Variants of a minibinder against a predicted phosphoribosyltransferase

The starting design is a 63-residue minibinder that rests a short strand and two helices against its target, a predicted phosphoribosyltransferase from Bacteroidota.

Target: MFTNRSEAGRMLATRLRKYKNIPGVVLAVPRGGVPVAYEIAKELNIPLEVILVKKLGHPNNKEYAIGAVGLKDSFVLPHENVTQHYIETEIANIRERLKEMQISFMGDKEPQNLTGKTVILVDDGIATGNTILGTVQVLRKSQPYKIVLAVPVASQSAVEKLEPFVEEMVILLCPESFRSVGLFYSDFSQVSDEEVIHYLDKLNALKKIS

Starting design: VEVIRRRRGDVNDPELEKLKAKAFRLAEEAEVAGSPEQKREKEREVREAIEEAERKLRELRRR

Computed backbone of the complex, before any changes:
Amino acid sequence: MFTNRSEAGRMLATRLRKYKNIPGVVLAVPRGGVPVAYEIAKELNIPLEVILVKKLGHPNNKEYAIGAVGLKDSFVLPHENVTQHYIETEIANIRERLKEMQISFMGDKEPQNLTGKTVILVDDGIATGNTILGTVQVLRKSQPYKIVLAVPVASQSAVEKLEPFVEEMVILLCPESFRSVGLFYSDFSQVSDEEVIHYLDKLNALKKIS
Amino acid sequence: VEVIRRRRGDVNDPELEKLKAKAFRLAEEAEVAGSPEQKREKEREVREAIEEAERKLRELRRR
């Protein structure tokens, strides 16, 4: 049981100290991953960014993902009767929304070049792992040196599902019988966009002063 | 506290990439399955694809 995301992030950060000052980036899954990732990025003295990825839905059932779309890269699996025109159009539409979110959270800052870097991917917890699967597949397009998945709590089935997709996993709790992330936190209040921006600004201010 | 550490020596294997793509597709099919029985069957297929990917990865690491 964690008091809140910040406490969980501080505990997780102690497990990641071997990555202190490395050429790397902490990528937070918004919004709930941000308070966790802030504590990690602060402890390791490496950049923090929000990772913006949305699933690419099938034209006949948008809940069925046929890929995932990031700001620069995308991951698409072949599907019978899905036209290239649909894929290109939908990726462009998704990417326009992701660019708006990037500006909202990060302002005019350019995203880090992930090639050859250690990526520490952070969320507040993982129930099924399907969102993380898509995100990792997109991240691989940038050819990072390694992907480290770090979360305070994950289901056993999500861990098993994700294991072949990343180089390392750091998980504080992996309960057998539970599937709701929020039940492992005393305070699991929704994280607002304003809070996300606050954490990002706070980390930048610490780096300018030190 | 559970910490899982894995070392990846080779990430550009075509067979491994096909297995990862298969796992992703099956996981999405499970999410949209029309019945609990169909969902359970797809989840079994996901586990099998993941196990196959793990076996392939172990082979690649022995090289």
């Amino acid at each position: 049981m964690f008091t809140n995301r910040s406490e969980a992030g501080r505990m997780l950060a102690t497990r990641l100290r071997k990555y202190k000052n490395i050429p790397g980036v902490v990528l937070a899954v918004p919004r709930g991953g941000v308070p966790v990732a802030y504590e990690i990025a602060k402890e390791l003295n490496i950049p923090l960014e929000v990772i913006l990825v949305k699933k690419l839905g099938h034209p006949n059932n948008k809940e069925y993902a046929i890929g995932a779309v990031g700001l620069k890269d995308s991951f698409v699996l072949p599907h019978e009767n899905v036209t290239q025109h649909y894929i290109e159009t939908e990726i462009a539409n998704i990417r326009e929304r992701l660019k708006e979110m990037q500006i909202s959270f990060m302002g005019d800052k350019e995203p880090q070049n992930l090639t050859g870097k250690t990526v520490i991917l952070v969320d507040d917890g993982i129930a099924t792992g399907n969102t993380i699967l898509g995100t990792v597949q997109v991240l691989r397009k940038s050819q990072p040196y390694k992907i480290v998945l770090a979360v305070p709590v994950a289901s056993q089935s999500a861990v098993e599902k994700l294991e072949p997709f990343v180089e390392e996993m750091v998980i504080l709790l992996c309960p057998e019988s539970f599937r709701s992330v929020g039940l492992f936190y005393s305070d699991f209040s929704q994280v607002s966009d304003e809070e996300v921006i606050h954490y990002l600004d706070k980390l930048n201010a610490l780096k300018k002063i030190s | 506290v559970e910490v899982i550490r894995r070392r990846r020596g080779d990430v550009n294997d075509p067979e491994l990439e096909k297995l990862k793509a298969k796992a992703f597709r099956l996981a999405e099919e499970a999410e949209v399955a029309g019945s609990p029985e169909q969902k359970r069957e797809k989840e079994r297929e996901v586990r099998e694809a993941i196990e196959e990917a793990e076996r392939k990865l172990r082979e690649l690491r022995r090289r």

The binder's strand makes a backbone hydrogen bond with target Leu172. Its second helix sets Phe24 among target Ala65, Gly67, Phe75, Leu77, Leu133 and Gly134, while its third lies over target Lys161 and Pro164. All structures and outcomes here are computed predictions, and nothing has been measured. Each variant mutates the reference, the best binder so far, and is compared with it.

1. What follows from Arg25 to Asn, Ala27 to Asn and Ile50 to His? The first two, in the second helix, hardly reach the target; Ile50, in the third, rests on target Lys161 and Pro164. Result: Predicted binding is weaker. No reliable pose emerges, and the three effects cannot be separated.

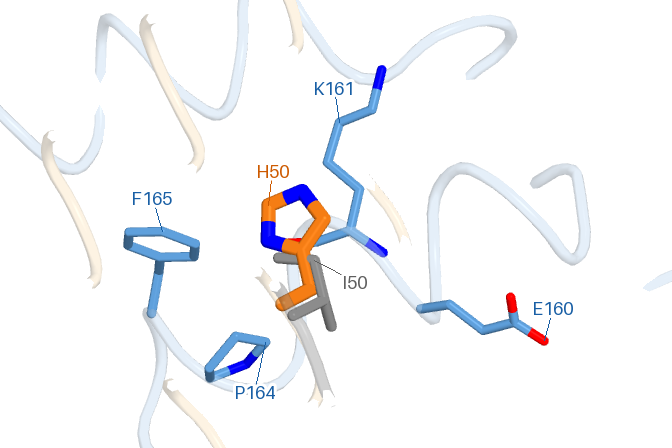
Ile50 to His, with the old side chain gray, the new one orange, and target residues including Lys161 and Pro164 blue. Here and below, any dashes link polar atoms that lie close in one sampled model; only those that persist from model to model count as bonds in the text.

2. How does the strand take Glu2 to Gln and Val3 to Trp? Glu2 makes the backbone bond to target Leu172, and Val3 grazes target Met169 and Ile171. Result: The calculation disfavors the pair. Placement becomes uncertain, possibly because a bulky indole disturbs strand pairing.

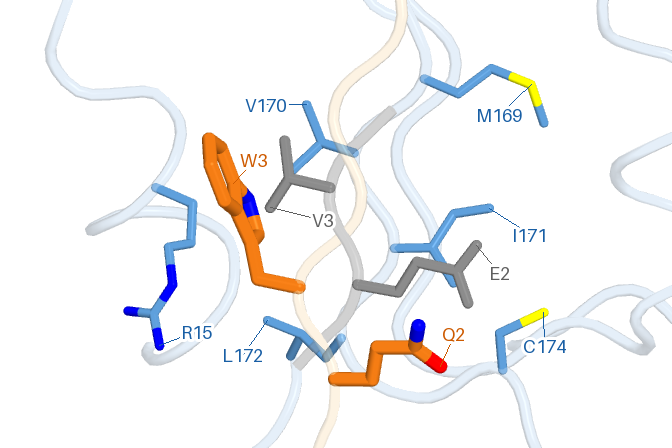
Val3 to Trp and Glu2 to Gln beside target Met169, Ile171 and Leu172.

3. What do Arg5 to Ile and Ala21 to Val do? Arg5, in the strand, brushes target Glu167, Glu168 and Met169; Ala21, in the second helix, brushes target Leu77. Result: Predicted binding is about the same, so the reference stays. Ile5 bonds backbone to backbone with target Met169 and Val21 meets target Phe75 and Leu77, without net benefit.

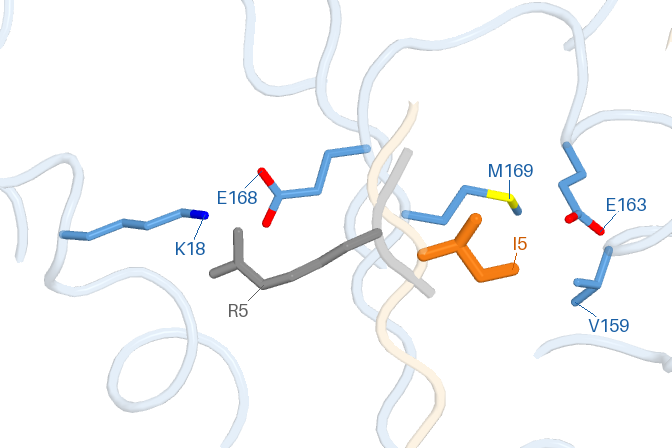
Arg5 to Ile near target Lys18, Glu168 and Met169.

4. What about Arg5 to Thr with Ile50 to Val? Arg5 makes only glancing contact, whereas Ile50 lies against target Lys161 and Pro164. Result: This variant is disfavored by the calculation. It lacks a dependable pose; shortening Ile50 may loosen packing, though either mutation could be responsible.

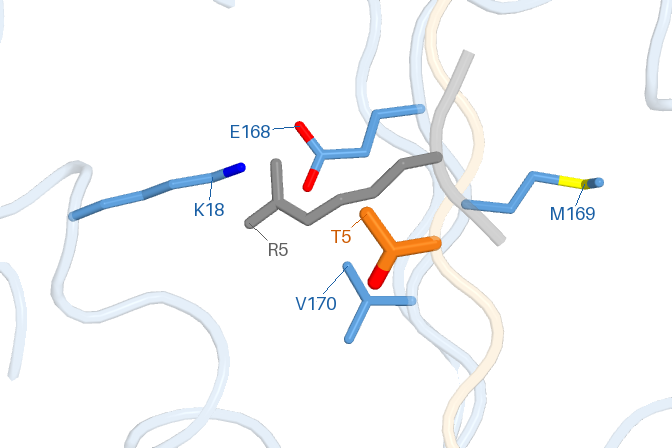
Arg5 to Thr near target Glu168, Met169 and Val170.

5. How do Arg6 to Asn, Lys20 to Phe and Phe24 to Gln fare? Loop residue Arg6 skims target Glu167 and Glu168, Lys20 touches target Phe165 near the like-charged Arg140, and Phe24 occupies its largely nonpolar pocket. Result: Together they weaken predicted binding. The pose is unresolved, and a polar amide in that pocket is a plausible cause.

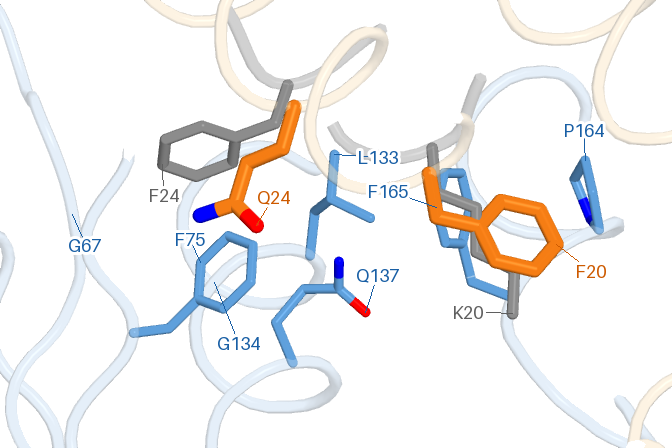
Phe24 to Gln and Lys20 to Phe with target Phe75, Leu133 and Phe165.

6. What does Ala23 to Leu do alone? This small second-helix residue touches target Phe165. Result: Predicted binding is much stronger, and the variant becomes the reference. Leu23 reaches target Lys161 as well as Phe165, probably filling space between the lysine's hydrocarbon stem and the aromatic ring.

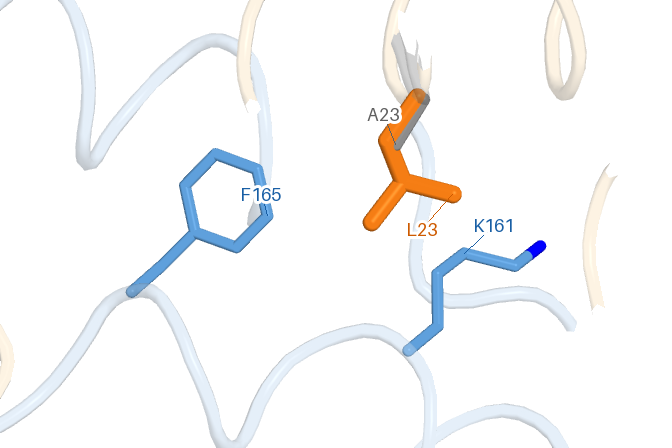
Ala23 to Leu beside target Lys161 and Phe165.

7. What is the effect of Phe24 to Asp? The ring sits in the pocket lined by target Phe75, Leu77 and Leu133. Result: The calculation heavily disfavors it. The binder has no reliable placement, likely because aspartate removes the ring's packing and brings charge into nonpolar surroundings.

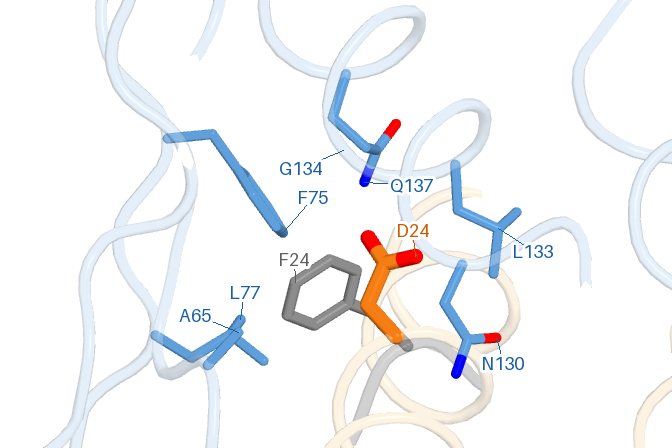
Phe24 to Asp, laid onto the reference pose, among target Phe75, Leu77 and Leu133.

8. What comes of Arg7 to Met, Phe24 to Leu and Leu57 to His? Loop residue Arg7 forms a salt bridge with target Glu163 and a backbone bond with Glu167. Phe24 fills its pocket, and Leu57, in the third helix, touches target Pro164. Result: Predicted binding is far weaker. No trustworthy pose remains. Leucine may be a poor substitute for the flat ring, but its effect is not isolated.

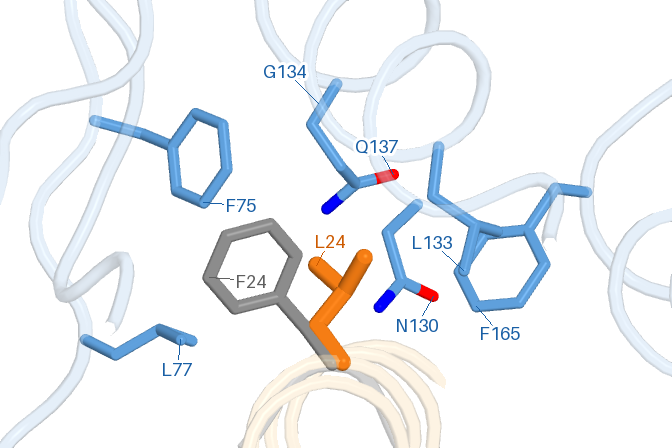
Phe24 to Leu among target Phe75, Leu77 and Leu133.

9. How do Phe24 to Glu, Glu31 to Thr and Leu57 to Ile compare? Phe24 and Leu57 sit as before; Glu31, in the second helix, hydrogen-bonds to target Asn130. Result: The set is strongly disfavored by the calculation. Its pose is uncertain, and charge in the pocket is again a likely contributor.

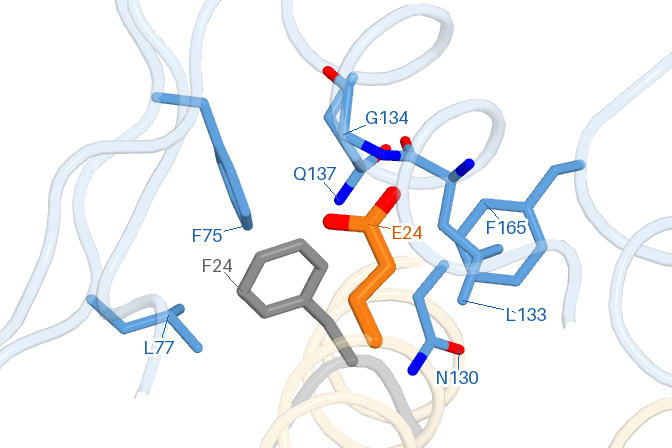
Phe24 to Glu, laid onto the reference pose, near target Phe75, Asn130 and Leu133.

10. What happens with Arg7 to His and Lys20 to Ala? Arg7 holds target Glu163 and Glu167, while Lys20 leans on target Phe165. Result: The calculation favors the pair, which joins the reference. His7 makes little contact, Ala20 meets target Gln137 and Phe165, and the pose shifts, pairing binder Glu2 and Ile4 with target Leu173 and Ile171. Removing positive charge near target Arg140 may help, although neither mutation is tested alone.

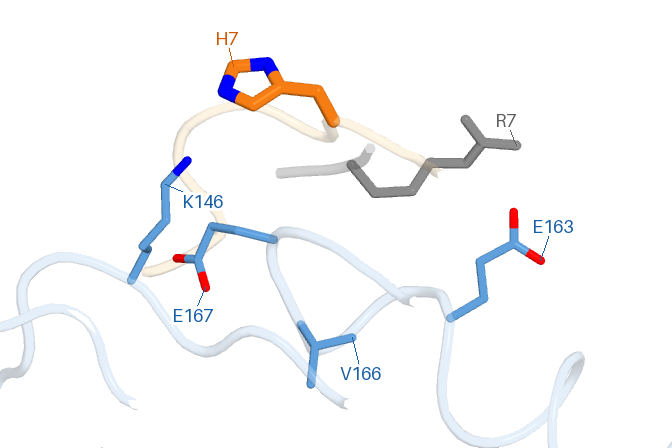
Arg7 to His near target Lys146, Glu163 and Glu167.

11. What do Asn12 to Gln and Leu23 to Trp bring? Asn12, in the first helix, hydrogen-bonds to target Arg140; Leu23 now nestles among target Leu133, Lys161 and Phe165. Result: Much weaker binding is predicted. There is no settled pose, perhaps because tryptophan overfills the space leucine occupies.

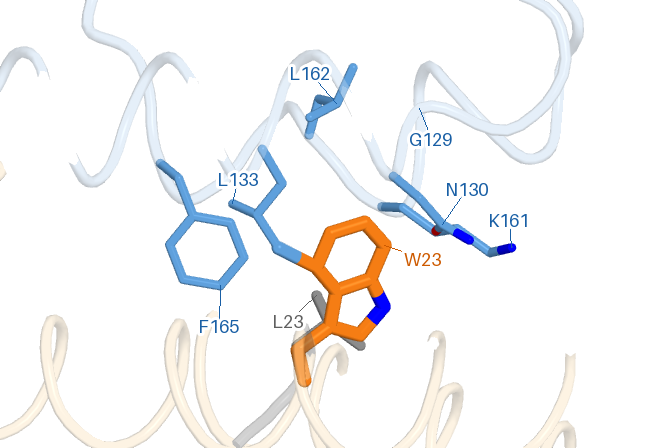
Leu23 to Trp among target Leu133, Lys161 and Phe165.

12. How does Glu17 to Gln fare? This second-helix residue just reaches target Gln137. Result: Predicted binding is essentially unchanged, and the reference is kept. Gln17 lies against target Arg140, while the binder's strand loses its backbone bonds to target Ile171 and Leu173.

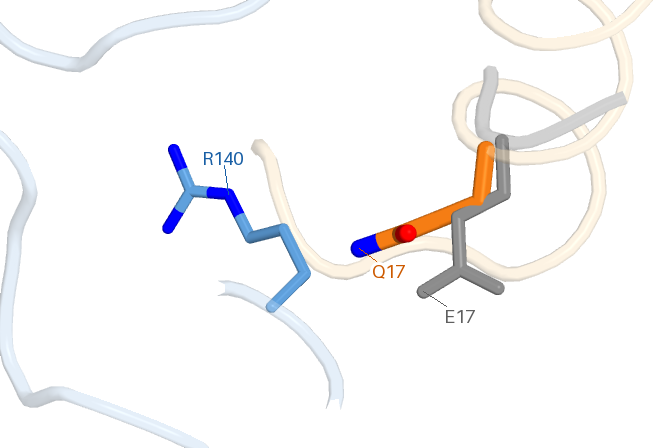
Glu17 to Gln beside target Arg140.

13. What follows from Leu23 to Trp, Glu28 to Arg and Glu29 to Tyr, all in the second helix? Leu23 adjoins target Phe165, Glu28 forms a salt bridge with target Lys55 and hydrogen bonds with Ala65 and Asn130, and Glu29 bonds to target Tyr64. Result: The calculation disfavors this by a wide margin. Without a reliable pose, crowding at position 23 and repulsion between Arg28 and target Lys55 are both possible reasons.

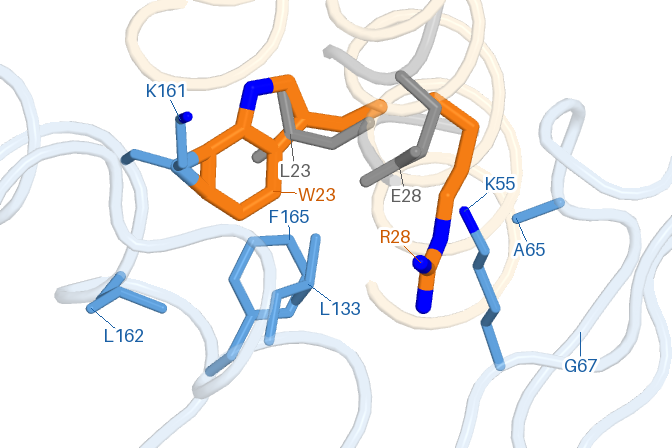
Glu28 to Arg and Leu23 to Trp with target Lys55, Leu133 and Phe165.

14. What about Glu2 to Lys, Glu17 to Gln and Glu54 to Arg? Glu2 pairs with the backbone of target Leu173, Glu17 grazes target Gln137, and Glu54, in the third helix, touches target Pro164 near the like-charged Glu163. Result: Predicted binding is stronger, and all three enter the reference. Arg54 forms a salt bridge with target Glu163, Lys2 makes a backbone bond to target Ile171 and touches Cys174, and Gln17 skims target Arg140. Turning repulsion into attraction plausibly helps, but so might the altered strand pairing.

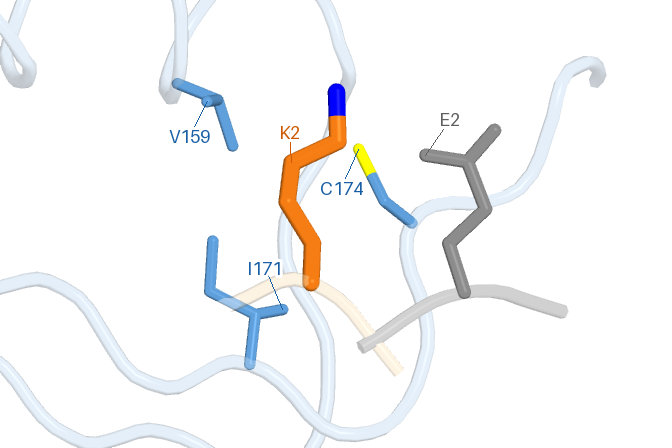
Glu2 to Lys, with the old binder laid onto the new pose, near target Ile171 and Cys174.

15. What happens with Arg8 to Tyr, Leu16 to Phe and Ala20 to Gln? Arg8, in the first helix, hydrogen-bonds to target Tyr145 and contacts Lys146 and Glu167. In the second, Leu16 and Ala20 both touch target Phe165. Result: The variant is disfavored by the calculation. Phe16 adds target Pro164 and Gln20 keeps its neighbors, but Tyr8 loses the hydrogen bond and binder Val11 leaves target Val166 and Glu167. Those losses may outweigh the gain.

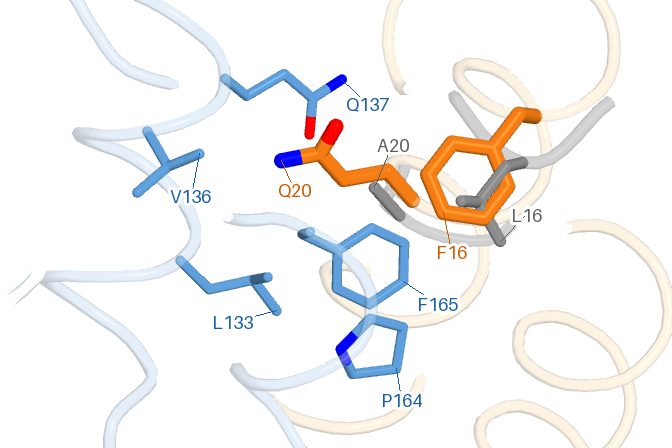
Ala20 to Gln and Leu16 to Phe near target Gln137, Pro164 and Phe165.

16. What is the effect of Arg25 to Gln with Ala53 to Met? Arg25 rests on target Leu77, and Ala53, in the third helix, on target Pro164 and Phe165. Result: Predicted binding is far weaker. Both new residues keep the same partners, and scattered changes elsewhere do not readily explain so large a drop.

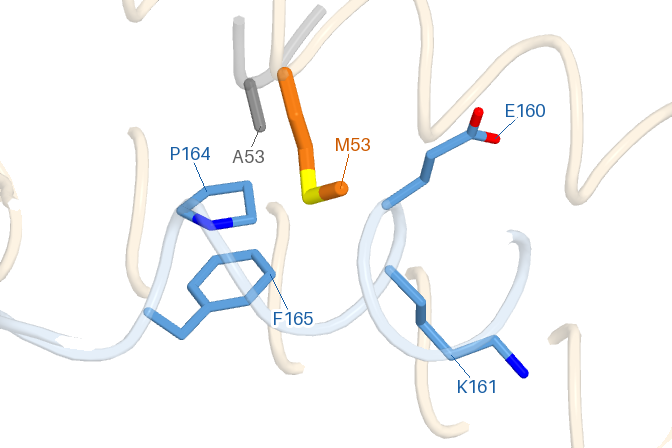
Ala53 to Met beside target Pro164 and Phe165.

The best design is variant 14, with predicted binding much stronger than at the start. It carries Glu2 to Lys, Arg7 to His, Glu17 to Gln, Lys20 to Ala, Ala23 to Leu and Glu54 to Arg.

Final design: VKVIRRHRGDVNDPELQKLAAKLFRLAEEAEVAGSPEQKREKEREVREAIEEARRKLRELRRR

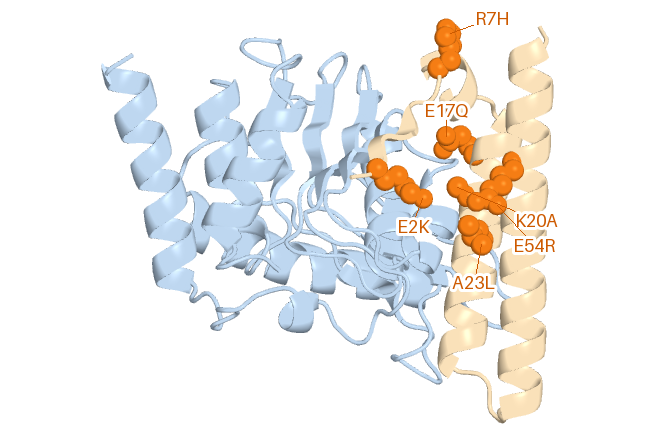
The final complex, with the target pale blue, the binder pale orange, and side chains that differ from the start as orange spheres.

Against this target, the predictions favor a nonpolar center on the binder's second helix: Phe24 in the pocket by target Phe75, Leu77 and Leu133, and Leu23 against target Lys161 and Phe165. Single mutations support both choices.

The remaining preferences rest on combined mutations and modelled contacts. The favored binder has acidic Glu28 and Glu29 facing target Lys55 and Tyr64, basic Arg54 facing target Glu163, and Arg8 bonded to target Tyr145. It keeps alanine at positions 20 and 53, aliphatic Ile50 and Leu57, and a strand paired with the target backbone from Met169 to Leu172. The calculation argues against charge at binder position 24, and no replacement tried there is favored. It also disfavors variants carrying Trp23, Arg28 or Met53, though each appears only alongside other mutations.